A tryptophan sits on one of this target's helices, and in the starting model the binder gathered a loop and part of its own third helix around that broad ring. The target is a pimeloyl-ACP methyl ester carboxylesterase from Actinomycetes, and the binder was a helical miniprotein of 73 residues. All structures here are models, and every verdict on binding comes from a computed assessment of the interface, not a measurement.

Target sequence: MSATPERSLATATDGTEVRGYDEGRGPVVVVIGPGLDDGRRTARLAGCLTPRFRVIRLHRRQYRNDLKRANPAPCAVAQEAGDVLAVVAALGGPVVVYGHSSGAVVALEALAASPSSFTGAVVFEPPSVTGTPLSGENGEILGRARAAVAAGRPGTAMALVFRHTVGLPSWQAWPAAALTAMIPRYRALVPCQLDDLEAIDALGVRLDAYERIHVRTVLLGGDRSPSHLAERLDALARVMPEAERVVMPGYDHGADLKSPKTVARVIEDLAGQPSHGA

Starting binder: PKDITDMDFEKNYSLEEMREMTPELLKEYLMSKVMSANPGSGEDKENILKLFRQIYPLLPEEFRQLFYDEFVN

This is the structural model for those sequences.
């Protein structure tokens, strides 16, 4: 794929530039990627959408090491939601939003904060807290992962996340962690992934706030994903008044890479329908 | 394949084809294979370990002993 240059999309209320990619023409879809993404993973999905949509793919604040070197303070989910809203304001109107994994948590918070900014939403397997925090009752998974990073072992940190937060068995978590650690660009994002996990746990249970999201929302999941993700989608479906639960048979948390057309079709079908549940 | 949009994640690329990928593209391809494996499948486990035996020299040091232990078990 030709590389679209990253650009400034908007200025957040705190003066931070919100950056990402702006591709295609047509109705706007804002794409918020998963963990360990600096905006490049979402390119496959964007490629399926750009023939008919203007696709705005974020380089999430949470994964911007340039910002964290200047100010290492934790990035809250509310700040990333504010970034999304700044982009929508700069575009001059309501948009469709898509979020994947932790990016779906950001999307949900943006929807809750400003429903009128959106004509529809697709949220793909958010790890929304519904009870026990993702890092454990006392933050012990995060504590162990941060200690591993401090000891110069970011691969070990990711193995803990894959095993205990994502819910993979050791034989699967270990290779996933090794692959992350062997590529310098991804290894450098490991502290950001831990910050992302911490921000989601600090946000906590938001189900009461999501009762007020009066935006048509597809709650998307694969039937081969770790079961806790389906359980979280079911919890969201019970409280969100305009939600539709959609399952992709045969797919998992990585459906955006394996079948971007399947994910894109869900977005296209939503965008082709009138706002507010017609 | 030159970048992520050219990748067919359903295809089983040969070792020769994998050698021609950039490191980042190879990481995404292998990650997709790892994450697609059925957690409860002994066959999938063996296939993943066989694949990682082929790329063993590229693994970070902190994982080389762990890979050895998993392979022997």
């Amino acid at each position: 794929m030709s590389a679209t240059p990253e650009r400034s999309l908007a200025t957040a209320t705190d003066g931070t530039e919100v950056r990402g990619y702006d591709e295609g023409r047509g109705p706007v879809v804002v794409v918020i990627g998963p963990g360990l993404d600096d905006g490049r993973r979402t390119a496959r999905l964007a490629g399926c959408l750009t023939p008919r949509f203007r696709v705005i793919r974020l380089h999430r604040r949470q994964y911007r090491n340039d910002l964290k070197r200047a100010n290492p303070a934790p990035c809250a989910v509310a700040q990333e939601a504010g970034d999304v809203l700044a982009v929508v304001a700069a575009l001059g109107g309501p948009v469709v939003v898509y979020g994947h994994s932790s990016g779906a948590v950001v999307a949900l918070e943006a929807l809750a904060a400003s429903p009128s900014s959106f004509t529809g939403a697709v949220v793909f397997e958010p790890p929304s807290v519904t009870g026990t925090p993702l890092s454990g009752e006392n933050g012990e998974i995060l504590g162990r992962a941060r200690a591993a990073v401090a000891a110069g072992r970011p691969g070990t940190a990711m193995a803990l996340v894959f095993r205990h937060t994502v819910g993979l068995p050791s034989w699967q978590a270990w290779p996933a962690a090794a692959l992350t650690a062997m590529i310098p660009r991804y290894r450098a994002l490991v502290p950001c992934q831990l910050d992302d996990l911490e921000a989601i746990d600090a946000l906590g249970v938001r189900l009461d706030a999501y009762e007020r999201i009066h935006v048509r929302t597809v709650l998307l999941g694969g039937d081969r994903s770790p079961s806790h993700l389906a359980e979280r989608l079911d919890a969201l479906a019970r409280v969100m008044p305009e939600a539709e639960r959609v399952v992709m048979p045969g797919y998992d948390h990585g459906a955006d890479l394996k079948s971007p057309k399947t994910v894109a079709r869900v977005i296209e079908d939503l965008a082709g329908q009138p706002s507010h549940g017609a | 394949p030159k970048d992520i949009t050219d990748m067919d994640f359903e295809k089983n690329y040969s070792l020769e084809e994998m050698r021609e990928m950039t490191p980042e593209l190879l990481k995404e391809y292998l990650m997709s294979k790892v994450m697609s494996a059925n957690p409860g499948s002994g066959e999938d486990k063996e296939n993943i370990l066989k694949l990682f035996r082929q790329i063993y020299p590229l693994l970070p040091e902190e994982f080389r002993q762990l890979f050895y232990d998993e392979f022997v078990n």

The tryptophan is the target's Trp171. Beyond it runs a mostly nonpolar stretch that includes Pro175, Ala176, Leu179, Met182 and Ile183, followed by Arg185 and Tyr186. The binder laid its second and fourth helices against this stretch, while its N-terminal loop reached the target's Arg44, Leu257 and Lys258. Each mutant carried one substitution and was compared with the working design, meaning the best binder up to that point.

The first mutant changed Leu30 to Pro in the binder's second helix, where the leucine had rested on the target's Leu179. Bearing this substitution, the binder was predicted to bind far less strongly. Its pose changed, and the proline made no consistent contact with the target. Proline lacks the backbone NH needed for a helical hydrogen bond, so it probably disturbed the helix as well as removing a nonpolar contact.

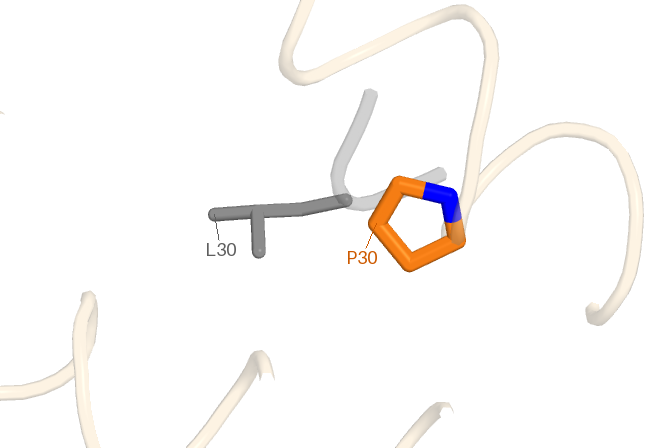
Leu30 to Pro, with the old binder laid onto the new pose and no target residue near enough to draw; in the close-ups the old side chain is gray, the new one orange and target residues blue. In every panel, a dashed line is a polar contact in that particular model; a bond that most other predictions lack is treated as absent in the text.

In the same helix, Glu28 to Trp replaced a side chain that hydrogen-bonded to the target's Tyr186. Against the working design, this variant ranked about equally for predicted binding and was not kept. The tryptophan retained a hydrogen bond to Tyr186 and packed against it, Arg41 and Leu257, while the binder's Glu24 moved from Ile183 to Tyr186. The extra packing apparently brought no net benefit.

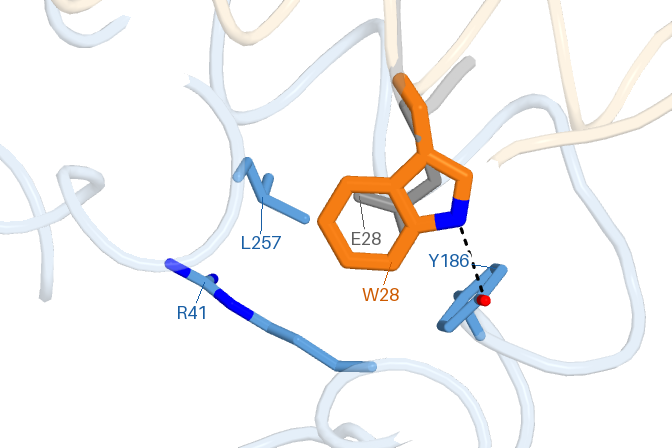
Glu28 to Trp, with the target's Arg41, Tyr186 and Leu257.

Glu10 to Met altered the binder's N-terminal loop, at a residue that only grazed the target's Lys258. Introducing it left the predicted affinity essentially unchanged, and the glutamate stayed. Methionine did settle against Lys258, but the binder's Glu24 lost its salt bridge to Arg185. Any small gain may have been offset.

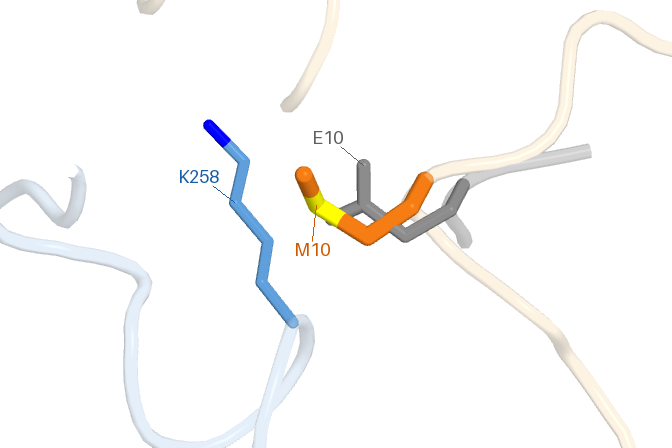
Glu10 to Met, beside the target's Lys258.

Ser41 to Phe came next, in the loop after the binder's second helix, where the serine brushed the target's Trp171. The mutant was predicted to associate less readily than the working design. The new ring found no lasting partner. The binder's Leu59 gained Met182, but contacts with Ile183, Leu179 and Lys258 were lost elsewhere, suggesting that the bulky residue unsettled the fit.

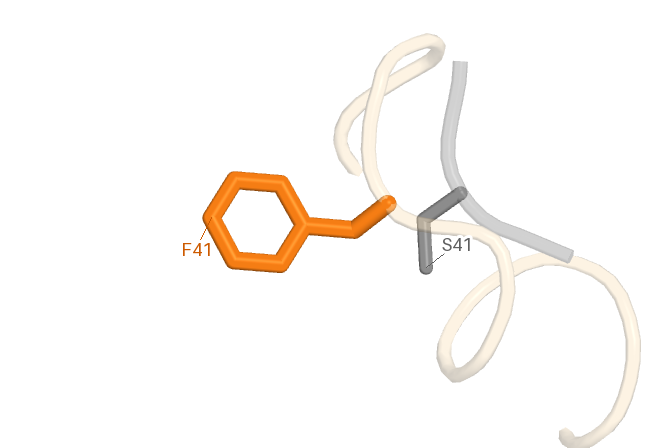
Ser41 to Phe, with no target residue close enough to draw.

Back in the second helix, Glu24 to Trp replaced a residue that touched the target's Ile183 and formed a salt bridge with Arg185. With this substitution, the binder was expected to bind less strongly. The tryptophan lay against Arg40, Arg185 and Tyr186, giving up both the salt bridge and Ile183. Such a large ring may fit this polar edge poorly, though the contacts do not settle the cause.

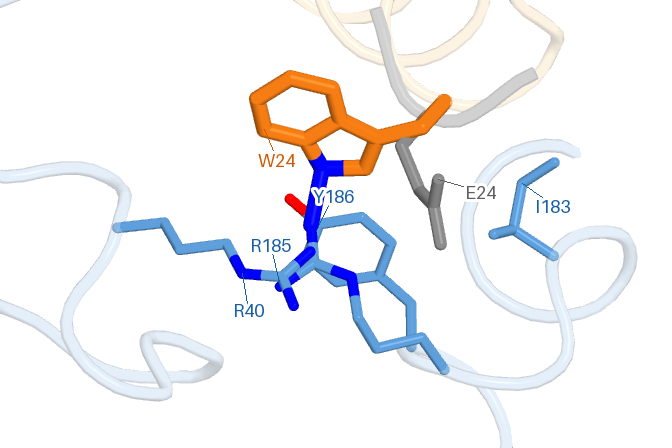
Glu24 to Trp, with the target's Arg40, Ile183, Arg185 and Tyr186.

One helical turn along, Lys27 to Phe changed a side chain that lay across the target's Leu179, Ile183 and Tyr186. Set against the working design, the variant ranked far higher for predicted binding and took its place. Phenylalanine kept those partners and added Thr180. An aromatic ring probably suits this largely nonpolar patch better than lysine, whose charge is costly to shield from water. The pose also shifted: the binder's Glu28 gained a salt bridge with Arg41, Glu24 moved from Ile183 to Tyr186, and the fourth helix settled into different contacts.

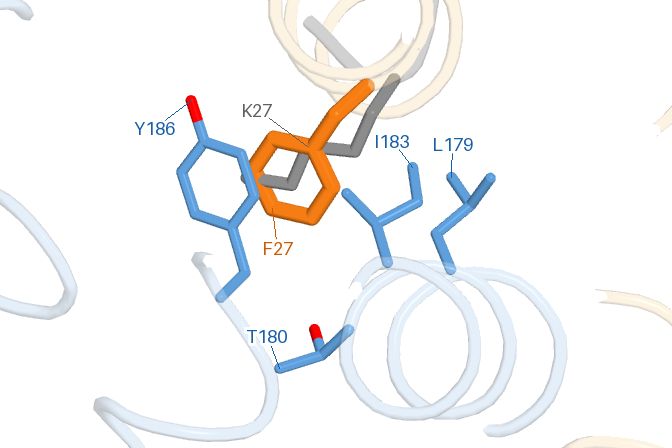
Lys27 to Phe, with the target's Leu179, Thr180, Ile183 and Tyr186.

On this Phe27 background, Phe67 to Tyr added a hydroxyl to a fourth-helix ring that sat on the target's Ala178 and Met182. The substitution sharply decreased the predicted affinity. Tyrosine held no stable contact, and the binder's Phe63 and Leu66 lost their hold on the stretch from Met182 to Pro184. The likely trouble was a polar group in a snug, nonpolar spot, which could have displaced the helix.

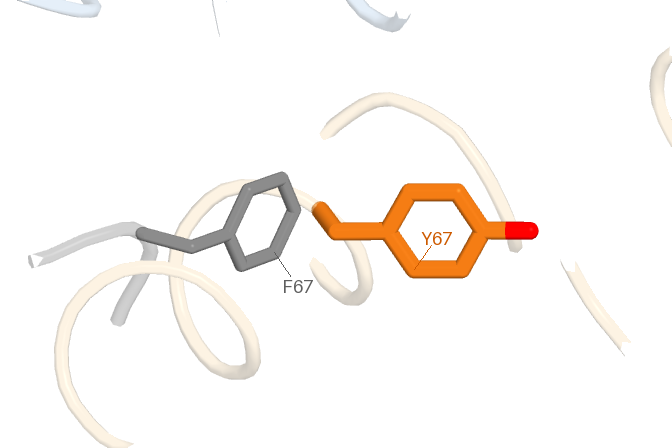
Phe67 to Tyr, with the old binder laid onto the new pose and no target residue within drawing range.

Glu24 to Asp shortened a binder side chain that now leaned on the target's Arg185 and Tyr186. This mutant was modelled as associating less readily than the working design. Aspartate formed salt bridges with Arg40 and Arg185 but left Tyr186, and the pose shifted, again costing Phe63 and Leu66 their contacts with Met182 to Pro184. The new charge pairs apparently did not make up for that rearrangement.

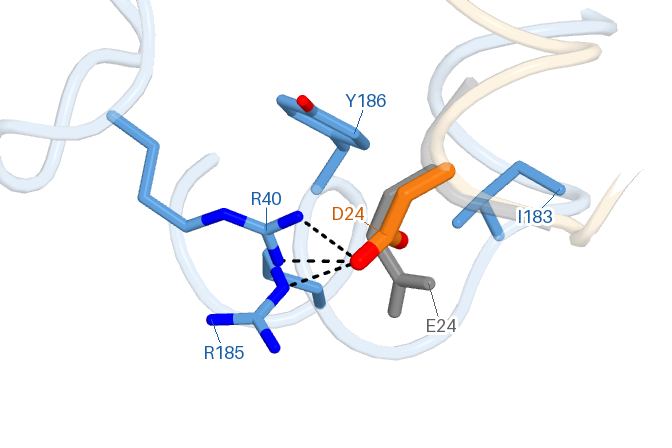
Glu24 to Asp, with the target's Arg40, Ile183, Arg185 and Tyr186.

Near the binder's N-terminus, Ile4 to Trp enlarged a residue that packed on the target's Arg44 and Leu257 and hydrogen-bonded to Arg44 through its backbone. Carrying tryptophan here, the binder was predicted to bind more weakly. The ring touched Arg40, Arg44 and Leu257, but the backbone bond disappeared, as did the binder's Ser36 hydrogen bond to Lys258 and some packing by Glu24 and Glu28. The ring may have been too bulky to fit without moving its surroundings.

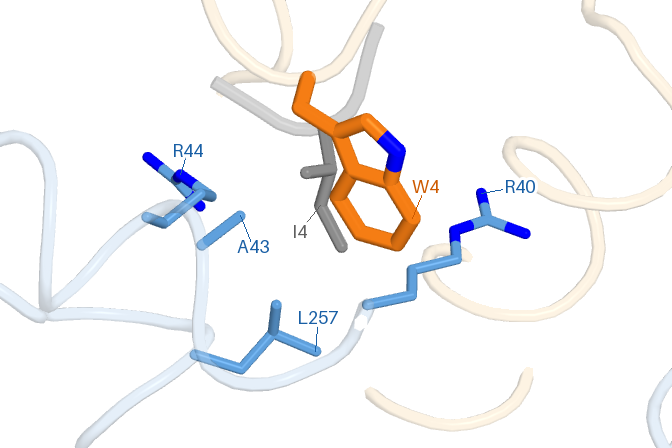
Ile4 to Trp, with the target's Arg40, Ala43, Arg44 and Leu257.

Glu70 to Tyr changed the far end of the fourth helix. The glutamate had hydrogen-bonded to the target's Gly155 and Thr156 backbone and the Thr156 side chain, and formed a salt bridge with Arg187. Compared with the working design, the variant ranked lower for predicted binding. Tyrosine traded that whole network for packing on Trp174, and Phe63 and Leu66 again lost contacts. The carboxylate probably pinned this end of the helix in a way the ring could not.

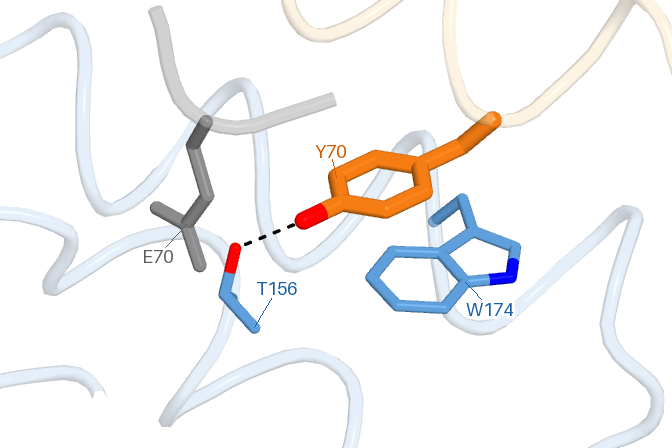
Glu70 to Tyr, with the old binder laid onto the new pose and the target's Thr156 and Trp174 drawn.

Leu30 to Phe revisited the second-helix residue that rested on the target's Leu179. Introducing it increased the predicted affinity, and this mutant, with both Phe27 and Phe30, became the working design. The ring kept Leu179 and extended over Pro175 and Ala176, while the binder's Met31 exchanged Leu179 for Phe162. Unlike proline, phenylalanine is compatible with a helix, and it probably covered this nonpolar surface more fully than leucine.

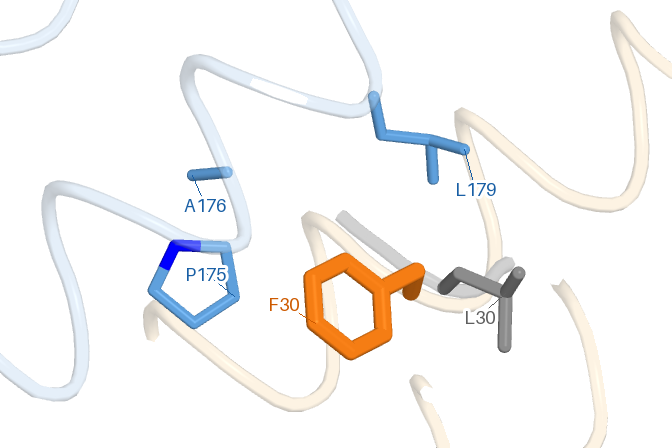
Leu30 to Phe, with the target's Pro175, Ala176 and Leu179.

Glu24 to Ser removed the charge from the binder residue lying against the target's Arg185 and Tyr186. The mutant was predicted to associate about as readily as the working design, which stayed as it was. Serine kept Tyr186 and hydrogen-bonded to Arg40. A negative charge therefore seemed dispensable here, though the contacts offer no single explanation for why serine was tolerated while tryptophan and aspartate, on earlier backgrounds, were not.

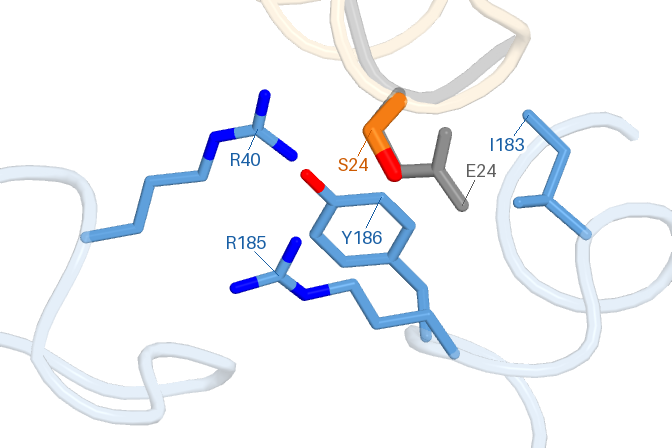
Glu24 to Ser, with the target's Arg40, Ile183, Arg185 and Tyr186.

Phe27 to Tyr put a hydroxyl on the binder ring that covered the target's Leu179, Thr180, Ile183 and Tyr186. With it, the binder was predicted to bind with much the same strength, so phenylalanine remained. Tyrosine preserved the packing and added a hydrogen bond to Thr180. Unlike at position 67, the hydroxyl found a partner, which may have just repaid the cost of taking it out of water.

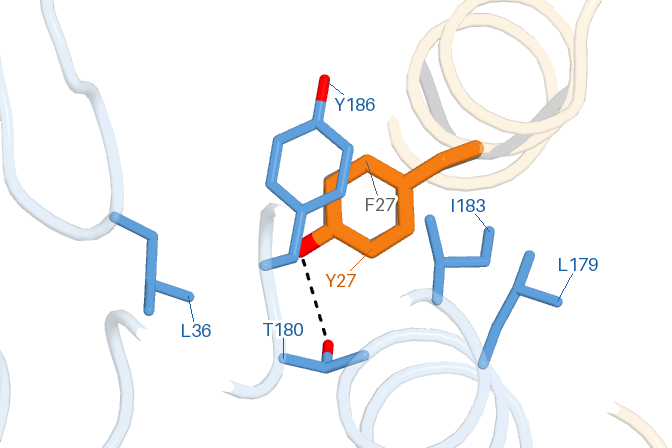
Phe27 to Tyr, with the target's Leu36, Leu179, Thr180, Ile183 and Tyr186.

Ile4 to Met changed the N-terminal loop residue that by now touched the target's Arg40 and Leu257. Measured against the working design's prediction, this variant ranked about level for binding and was not adopted. Methionine kept Leu257 and swapped Arg40 for Arg44, restoring the backbone hydrogen bond. A slim, flexible side chain seemed to fit where tryptophan had not, without offering more than isoleucine.

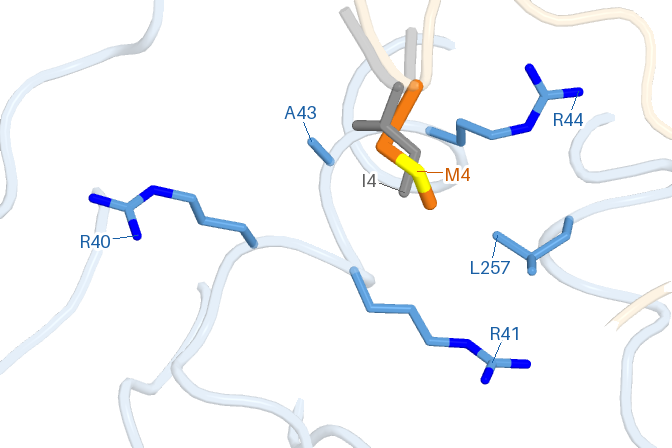
Ile4 to Met, with the target's Arg40, Arg41, Ala43, Arg44 and Leu257.

The best design overall carried Lys27 to Phe and Leu30 to Phe. It was predicted to bind far better than the starting binder, with a confidently modelled interface.

Final binder: PKDITDMDFEKNYSLEEMREMTPELLFEYFMSKVMSANPGSGEDKENILKLFRQIYPLLPEEFRQLFYDEFVN

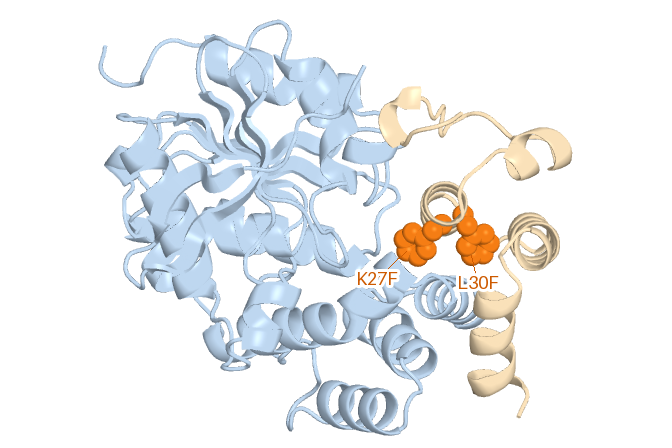
The whole final complex, with the target pale blue, the binder pale orange and the side chains that differ from the start as orange spheres.

For this target, the predictions favor aromatic side chains along the nonpolar stretch from Pro175 to Ile183. Binder position 27 did best with Phe or Tyr over Leu179, Thr180, Ile183 and Tyr186, and position 30 with Phe over Pro175, Ala176 and Leu179. In the fourth helix, they favor keeping Phe67 against Ala178 and Met182, and Glu70 within hydrogen-bonding reach of Gly155 and Thr156. At position 4, a medium-sized nonpolar residue such as Ile or Met suited Leu257 and the nearby arginines. The binder's Ala37, Lys45 and Ile48 still surrounded Trp171 in the final model, though none was varied.

The predictions argue against proline at position 30, tyrosine at 67 or 70, large rings at 4, 24 or 41, and aspartate at 24. Extra packing at positions 10 and 28 made no appreciable difference, and new salt bridges to the arginines did not guarantee a gain. What the models favored was covering the target's nonpolar helical surface while keeping the binder's fourth helix seated.